How does an antibody grip a surface where greasy side chains lie among positive charges? This site on a DUF3168 domain-containing protein from Cytophagaceae mixes aromatic rings with lysines, so a binder must cover nonpolar surface while compensating the charged groups that it strips of water. The structures and binding effects described here may be plausible, but all are computed rather than measured.

The target sequence: MKKTPLDILTILYKLLFASSLKTAITGSVYKQKRPTGSVLEDVVVNSLPVSGDQLQRGAGNVNIYVPDLLETVAGTELRIVDTARLKVLAELAVPLLTEFNCQQYRFWLGPTDVFEEPDTGQTYLNFRIEFQFFP

The starting antibody Fv: VH: QVQLVQSGAEVKKPGSSVKVSCKASGGTFSEHAIHWVRQAPGQGLEWIGRILALFDIINYNQKFKGRATITADKSTSTAYMELSSLRSEDTAVYYCAREDDDDNEIIAYWGQGTLVTVSS VL: QIQLTQSPSSLSASVGDRVTITCSASSSSYDLYWYQQKPGKAPKAWIYYASNLMSGVPSRFSGSGSGTDYTLTISSLQPEDFATYYCQQIKGTPFTFGGGTKVEIK

Predicted complex (target, then binder):
């Protein structure tokens, strides 16, 4: 049966929801988007297009949000990335996302990056997860 | 349609162990979490643990960690829950249950329950 | 672990009554579910994510709440609604249930 982006969403969501990462964060694991204005540590899963060919390929994103730290430098308050907290959560996430194989599909860790989320004063760690589906 | 069929009722002595089986049919097995929930006579629901067999992820209620062992056999689509060092207060109906097909993670498909009676 | 306190533990009501059941969490719990259970039967999934009705659940049921306080409301009680209702949190393990609220015929 042909796969869609919804299958990637389900796979990643089910994996992360069942994991120690879910327990460790202050928020929750969400598909596509988290509650508007959340300032909690959340994990958000989304999906990119899935190919229509016989050996389908696709990708998903796993985003881990962490509140920035407030520090005073020369009398000015700055929002600074909480790298220690991001590293703790990454240590829980990376083993889950590095590589997986079963009869129906495989996935593996692609590029990773760090992005600002200024609307909530947070930083999120992005994991790209590459998928290959078997006929 | 998804169906969960559990092993039959058991009568056990204190200090022994019980292993309840739960065979799933009518859907994918390993991609959906299987929960174990018990209910003592006249009492409420108590969560024991869950297994997501595809990824071999198992979570236990700390109350039962050390006594409960949850496993799955993907080849037979069967989950198991073993409870050791049984006490009279472990007398309950034990349910296996699978999460919904939709991505809401609610426990939608329940087995018929297995009565385990612990008495001397 | 997150504890859930349901109130009341039981209630008696007549057909047509408005019934409200509460579930209070010991800490913030945005992932709260409701189940209906009739005697001798396994629980049925009823409401997910506090307010979303499962398919086949009558529209007279509603759920609301956030943070630590949640409610299940039946706007006009029907004979088939006499059951025990359980809340469950899935924020963190153990995925605890509330103690239940038994709704009985008056």
């Amino acid at each position: 049966m042909k796969k869609t982006p919804l299958d990637i969403l389900t796979i990643l969501y089910k994996l992360l929801f069942a994991s120690s990462l879910k327990t460790a964060i202050t928020g929750s694991v969400y598909k596509q988007k988290r509650p508007t204005g959340s300032v909690l540590e959340d994990v958000v899963v989304n999906s990119l297009p899935v190919s229509g060919d016989q050996l389908q390929r696709g990708a998903g994103n796993v985003n881990i949000y962490v509140p920035d730290l407030l520090e005073t430098v020369a009398g000015t308050e700055l929002r600074i990335v909480d790298t220690a907290r991001l590293k703790v959560l990454a240590e829980l996430a990376v083993p889950l996302l590095t590589e997986f194989n079963c009869q129906q599909y495989r996935f593996w860790l692609g590029p990773t990056d760090v992005f600002e989320e200024p609307d909530t004063g947070q930083t999120y760690l992005n994991f790209r997860i590459e998928f290959q589906f078997f006929p | 349609q998804v169906q969960l069929v559990q092993s039959g009722a058991e009568v056990k002595k204190p200090g022994s162990s019980v292993k309840v089986s739960c065979k799933a049919s009518g859907g994918t097995f390993s991609e959906h979490a299987i929960h174990w929930v018990r209910q003592a006579p006249g009492q409420g629901l108590e969560w024991i643990g869950r297994i997501l067999a595809l990824f071999d992820i198992i979570n236990y209620n700390q109350k039962f960690k050390g006594r409960a062992t949850i496993t799955a056999d993907k080849s037979t689509s069967t989950a198991y829950m073993e409870l050791s060092s049984l006490r009279s207060e472990d007398t309950a109906v034990y349910y296996c249950a699978r999460e919904d097909d939709d991505d809401n993670e609610i426990i939608a498909y329940w087995g018929q329950g297995t009565l385990v009676t612990v008495s001397s | 672990q997150i504890q859930l306190t349901q109130s009341p533990s039981s209630l008696s009501a007549s057909v047509g009554d408005r019934v409200t059941i509460t579930c209070s969490a010991s800490s913030s719990s945005y992932d709260l579910y409701w189940y209906q259970q009739k005697p001798g039967k396994a629980p049925k999934a009823w409401i997910y994510y506090a307010s979303n009705l499962m398919s086949g659940v009558p529209s007279r049921f509603s759920g609301s709440g956030s943070g630590t306080d949640y409610t299940l409301t039946i706007s006009s009680l029907q004979p088939e609604d006499f059951a025990t209702y359980y809340c469950q949190q899935i924020k963190g393990t153990p995925f605890t249930f509330g103690g239940g609220t038994k709704v009985e015929i008056k």

Numbering runs sequentially along each chain, and binder residues are marked VH or VL. Each mutant is compared with the reference, the best design up to that point.

The likely effect of VL Ile90→His is that binding gets neither stronger nor weaker. Both residues rest against target Phe17 and hydrogen-bond to target Lys22 through the backbone, which may be why the exchange matters little. Isoleucine stays.

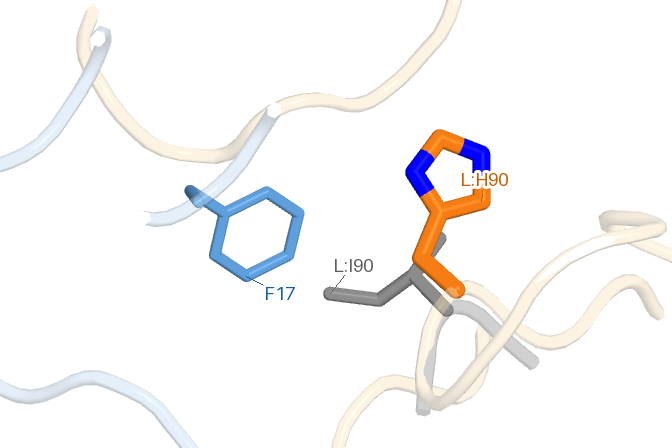
VL Ile90→His beside target Phe17, with the old side chain gray, the new one orange and the target blue. In every panel, a dashed line is a polar contact in that particular model; only those that persist from model to model count as bonds in the text.

As for VH Ile57→Trp, the antibody is predicted to end up binding far worse. The isoleucine, in CDR-H2, sits against the small helical Ala18 of the target. The mutant cannot be placed reliably, so crowding by the large indole is only a guess. The replacement is dropped.

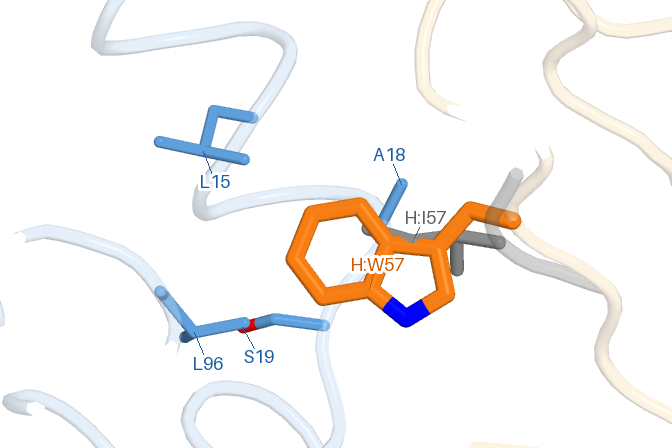
VH Ile57→Trp with target Leu15, Ala18, Ser19 and Leu96.

Predicted binding after VL Lys91→Glu is improved, tentatively. This CDR-L3 residue keeps its backbone hydrogen bond to target Lys22 but gives up those to the backbone of target Ile25 and Gly27. Elsewhere, VH Asn59 gains a hydrogen bond to the backbone of target Ala18, while VL Asp31 and VL Ile90 lose theirs to target Ser28 and Lys22, respectively. An acid might suit this lysine-bearing surface, but the contacts do not clearly explain the gain. This mutant becomes the reference.

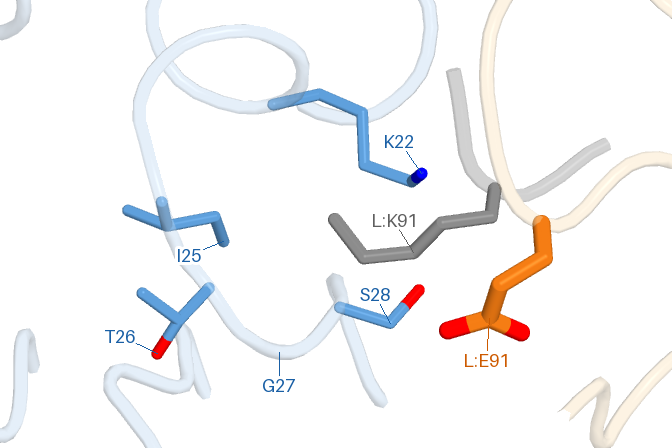
VL Lys91→Glu with target Lys22 and Ile25 through Ser28.

VH Ile57→Thr has essentially no effect on modelled binding. Isoleucine lies against target Ala18 and Ser19, whereas threonine only grazes Ala18. VH Phe55 picks up target Lys14, and VH Asp103 and Glu105 each lose an interaction with target Tyr13. The position apparently tolerates a smaller side chain more readily than a much larger one. The reference stands.

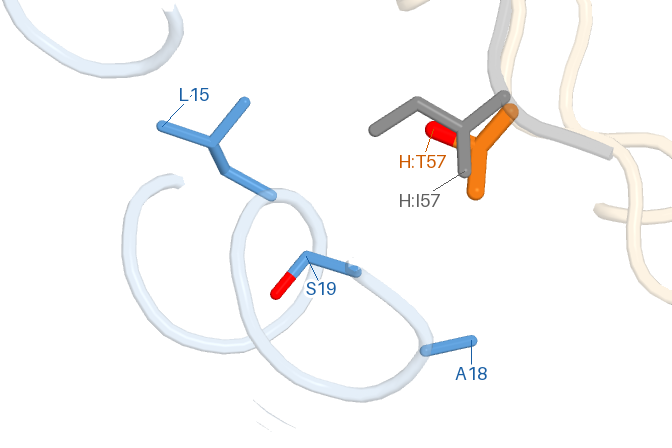
VH Ile57→Thr with target Leu15, Ala18 and Ser19.

Consider VH Phe55→Trp. Relative to the reference, predicted affinity is sharply lowered. The CDR-H2 phenylalanine nestles against target Leu15 and Phe100. Tryptophan reaches target Ile11 and Lys14 as well, but VH Leu52 loses touch with Lys14, and VH Asp103 loses both its salt bridge to that lysine and its contact with target Tyr13. The bigger ring may unsettle its neighbors, and it is not kept.

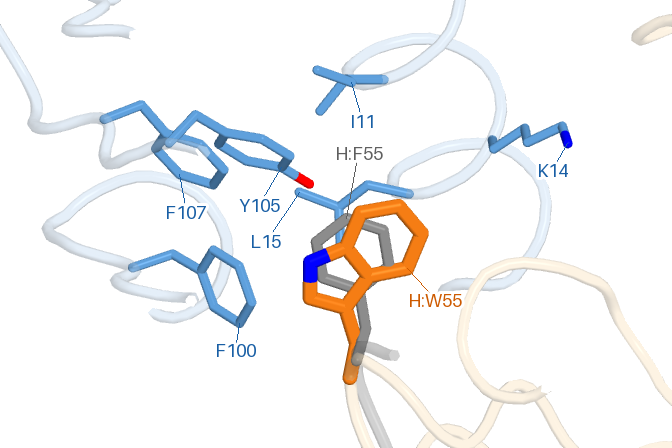
VH Phe55→Trp with target Ile11, Lys14, Leu15 and Phe100.

VH Leu54→Ile seems, in the computation, to enhance affinity. Leucine touches target Phe100, while isoleucine touches both Phe100 and Tyr105, two aromatic residues on the target's strands. Since the side chains are isomers, the benefit probably comes from shape, with branching nearer the backbone fitting these rings better. The replacement is carried forward.

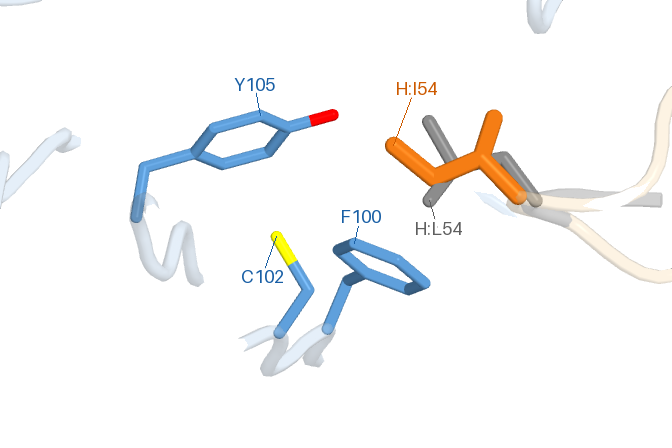
VH Leu54→Ile with target Phe100, Cys102 and Tyr105.

The likely effect of VH Phe55→Trp, now next to VH Ile54, is that binding gets much weaker. Tryptophan again adds target Ile11 and Lys14 to the phenylalanine's contacts, and VH Leu52 again parts from Lys14. The same result in two backgrounds suggests that the indole itself fits poorly, however much it touches. Phenylalanine stays.

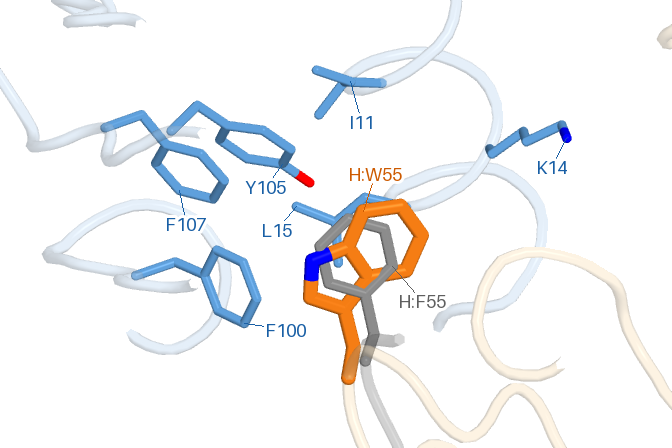
VH Phe55→Trp with target Ile11, Lys14, Leu15, Phe100, Tyr105 and Phe107.

As for VH Asn104→Pro, the antibody is expected to end up binding better. The asparagine, in CDR-H3, has no lasting contact with the target, whereas proline settles against the target helix at Tyr13, Lys14 and Phe17. Target Lys14 also gains packing and a salt bridge from VH Glu99 and a hydrogen bond from the backbone of VH Asp100, though it loses VH Leu52. VH Asp103 lets go of target Thr10. Proline plausibly supplies nonpolar surface while stiffening the loop in a useful shape. This mutant is the new reference.

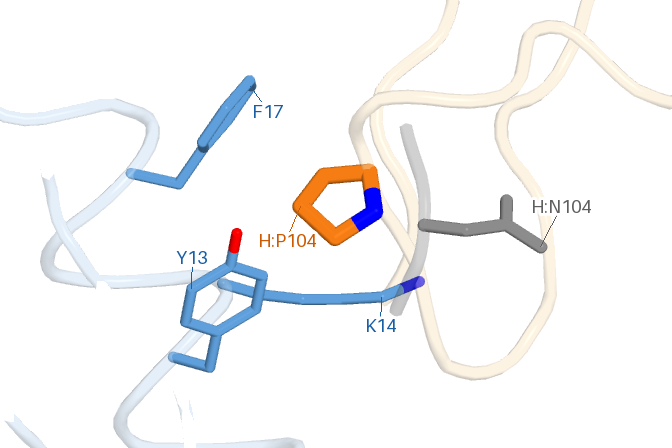
VH Asn104→Pro with target Tyr13, Lys14 and Phe17, the old binder overlaid on the new pose.

Predicted binding after VH His32→Tyr is reduced, tentatively. The CDR-H1 histidine hydrogen-bonds to target Lys14, while tyrosine merely leans on it. That lysine also loses its packing with VH Glu99 and its bond to the VH Asp100 backbone, and VH Ile54 slips off target Tyr105. The larger ring appears to disturb the polar arrangement around the lysine, and histidine is retained.

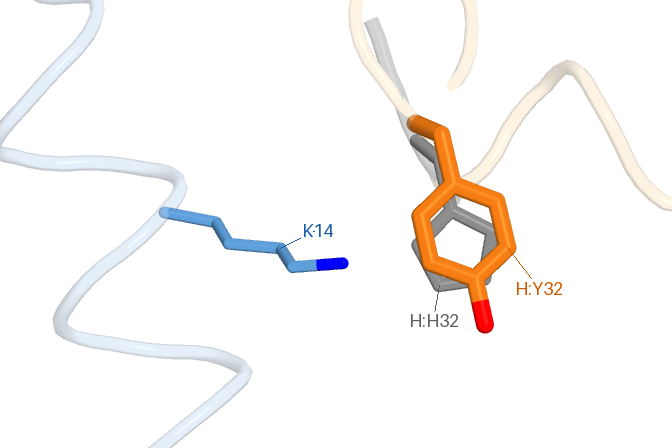
VH His32→Tyr with target Lys14.

VH Glu99→Val is strongly unfavorable for modelled binding. Glutamate lies along target Lys14 and pairs with its charge, but the short, neutral valine makes no consistent contact. The VH Asp100 backbone bond to that lysine goes too, as does the packing of VH Arg50 on target Phe17 and of VH Ile54 on target Tyr105. The salt bridge probably helps hold the wider interface in place. Glutamate stays.

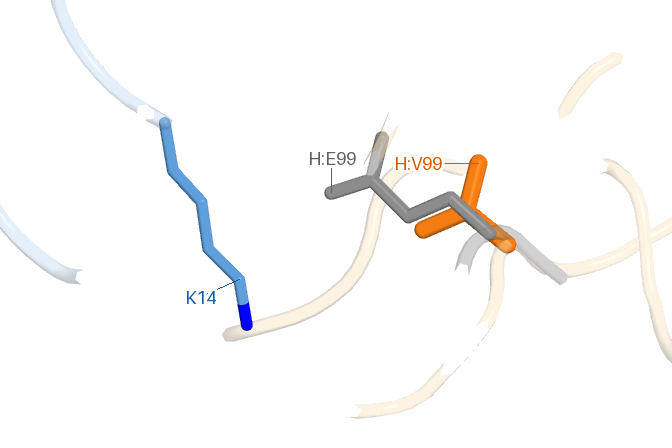
VH Glu99→Val with target Lys14.

Consider VH Asp102→Tyr. Relative to the reference, computed affinity is neither raised nor lowered appreciably. A hydrogen bond to target Thr10 disappears, but the backbone bond to target Lys31 survives, and VL Tyr30 gains contact with the target's Tyr30 and Pro35. Loss and gain may cancel, and the reference is unchanged.

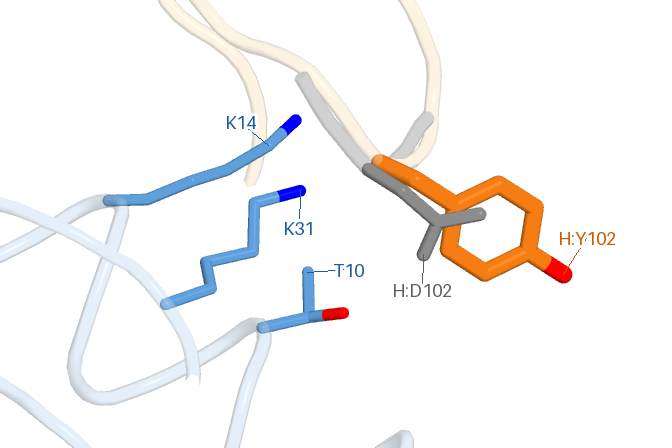
VH Asp102→Tyr with target Thr10, Lys14 and Lys31.

VL Thr93→Ala seems to leave predicted affinity intact. Either side chain only brushes target Thr23, so there is presumably little to lose, although the backbone bond from VL Glu91 to target Lys22 lapses. Threonine is kept.

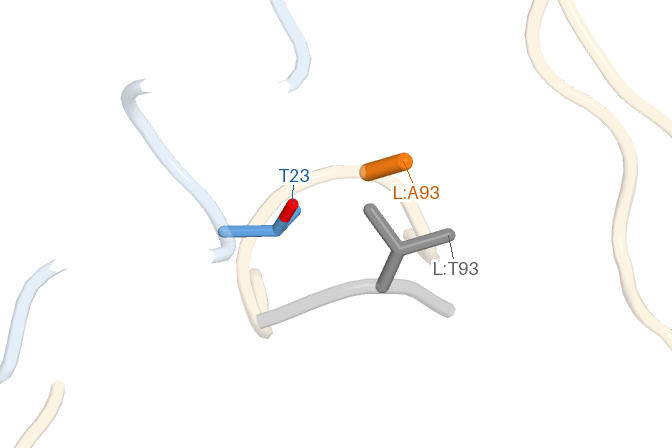
VL Thr93→Ala with target Thr23.

The likely effect of VL Ile90→Asp is that binding stays about the same. Aspartate still touches target Phe17 and forms a salt bridge with target Lys22, but the backbone bonds from VL positions 90 and 91 to that lysine vanish. One way of holding the lysine seems to substitute for another. Isoleucine remains.

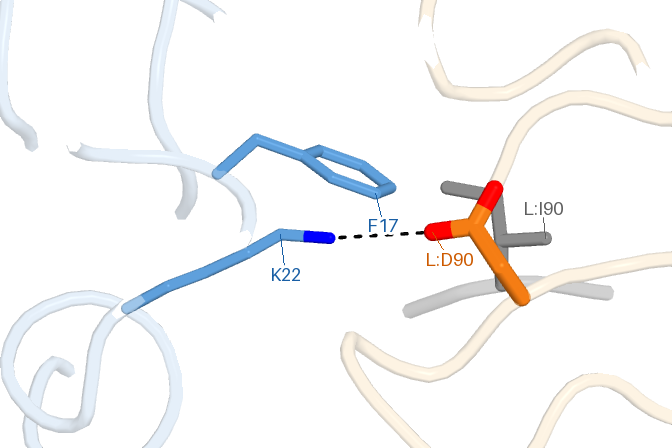
VL Ile90→Asp with target Phe17 and Lys22.

As for VL Glu91→Lys, the antibody is predicted to bind about as well as before. Both residues hold target Lys22 through their backbone, and the restored lysine does not recover its bonds to target Ile25 and Gly27. Glutamate's earlier advantage may therefore depend on the rest of the interface rather than on a simple charge preference. The reference keeps glutamate.

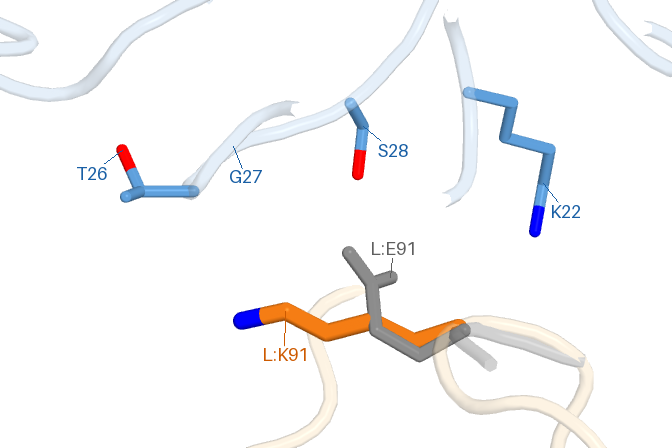
VL Glu91→Lys with target Lys22, Thr26, Gly27 and Ser28.

The best design of the series combines VH Leu54→Ile, VH Asn104→Pro and VL Lys91→Glu. It is predicted to bind far better than the start, and its interface is modelled with confidence.

Its sequence: VH: QVQLVQSGAEVKKPGSSVKVSCKASGGTFSEHAIHWVRQAPGQGLEWIGRILAIFDIINYNQKFKGRATITADKSTSTAYMELSSLRSEDTAVYYCAREDDDDPEIIAYWGQGTLVTVSS VL: QIQLTQSPSSLSASVGDRVTITCSASSSSYDLYWYQQKPGKAPKAWIYYASNLMSGVPSRFSGSGSGTDYTLTISSLQPEDFATYYCQQIEGTPFTFGGGTKVEIK

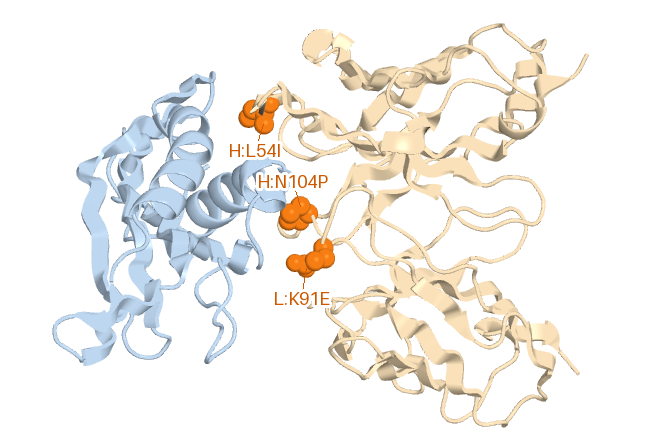
The whole final complex, with the target pale blue, the binder pale orange and side chains that differ from the start as orange spheres.

The predictions favor a binder that surrounds target Lys14 with polar partners: an acid at VH 99, histidine at VH 32 and the backbone of CDR-H3. They also favor well-fitted nonpolar side chains, with proline at VH 104 against target Tyr13, Lys14 and Phe17, isoleucine at VH 54 against target Phe100 and Tyr105, and phenylalanine at VH 55 against target Leu15, Phe100 and Phe107. VH 102 and VL 90, 91 and 93 are more permissive, perhaps because their contacts are light or rely partly on the backbone. What the predictions warn against is tryptophan at VH 55 or 57, tyrosine at VH 32, and trading the charge at VH 99 for a short hydrophobic side chain.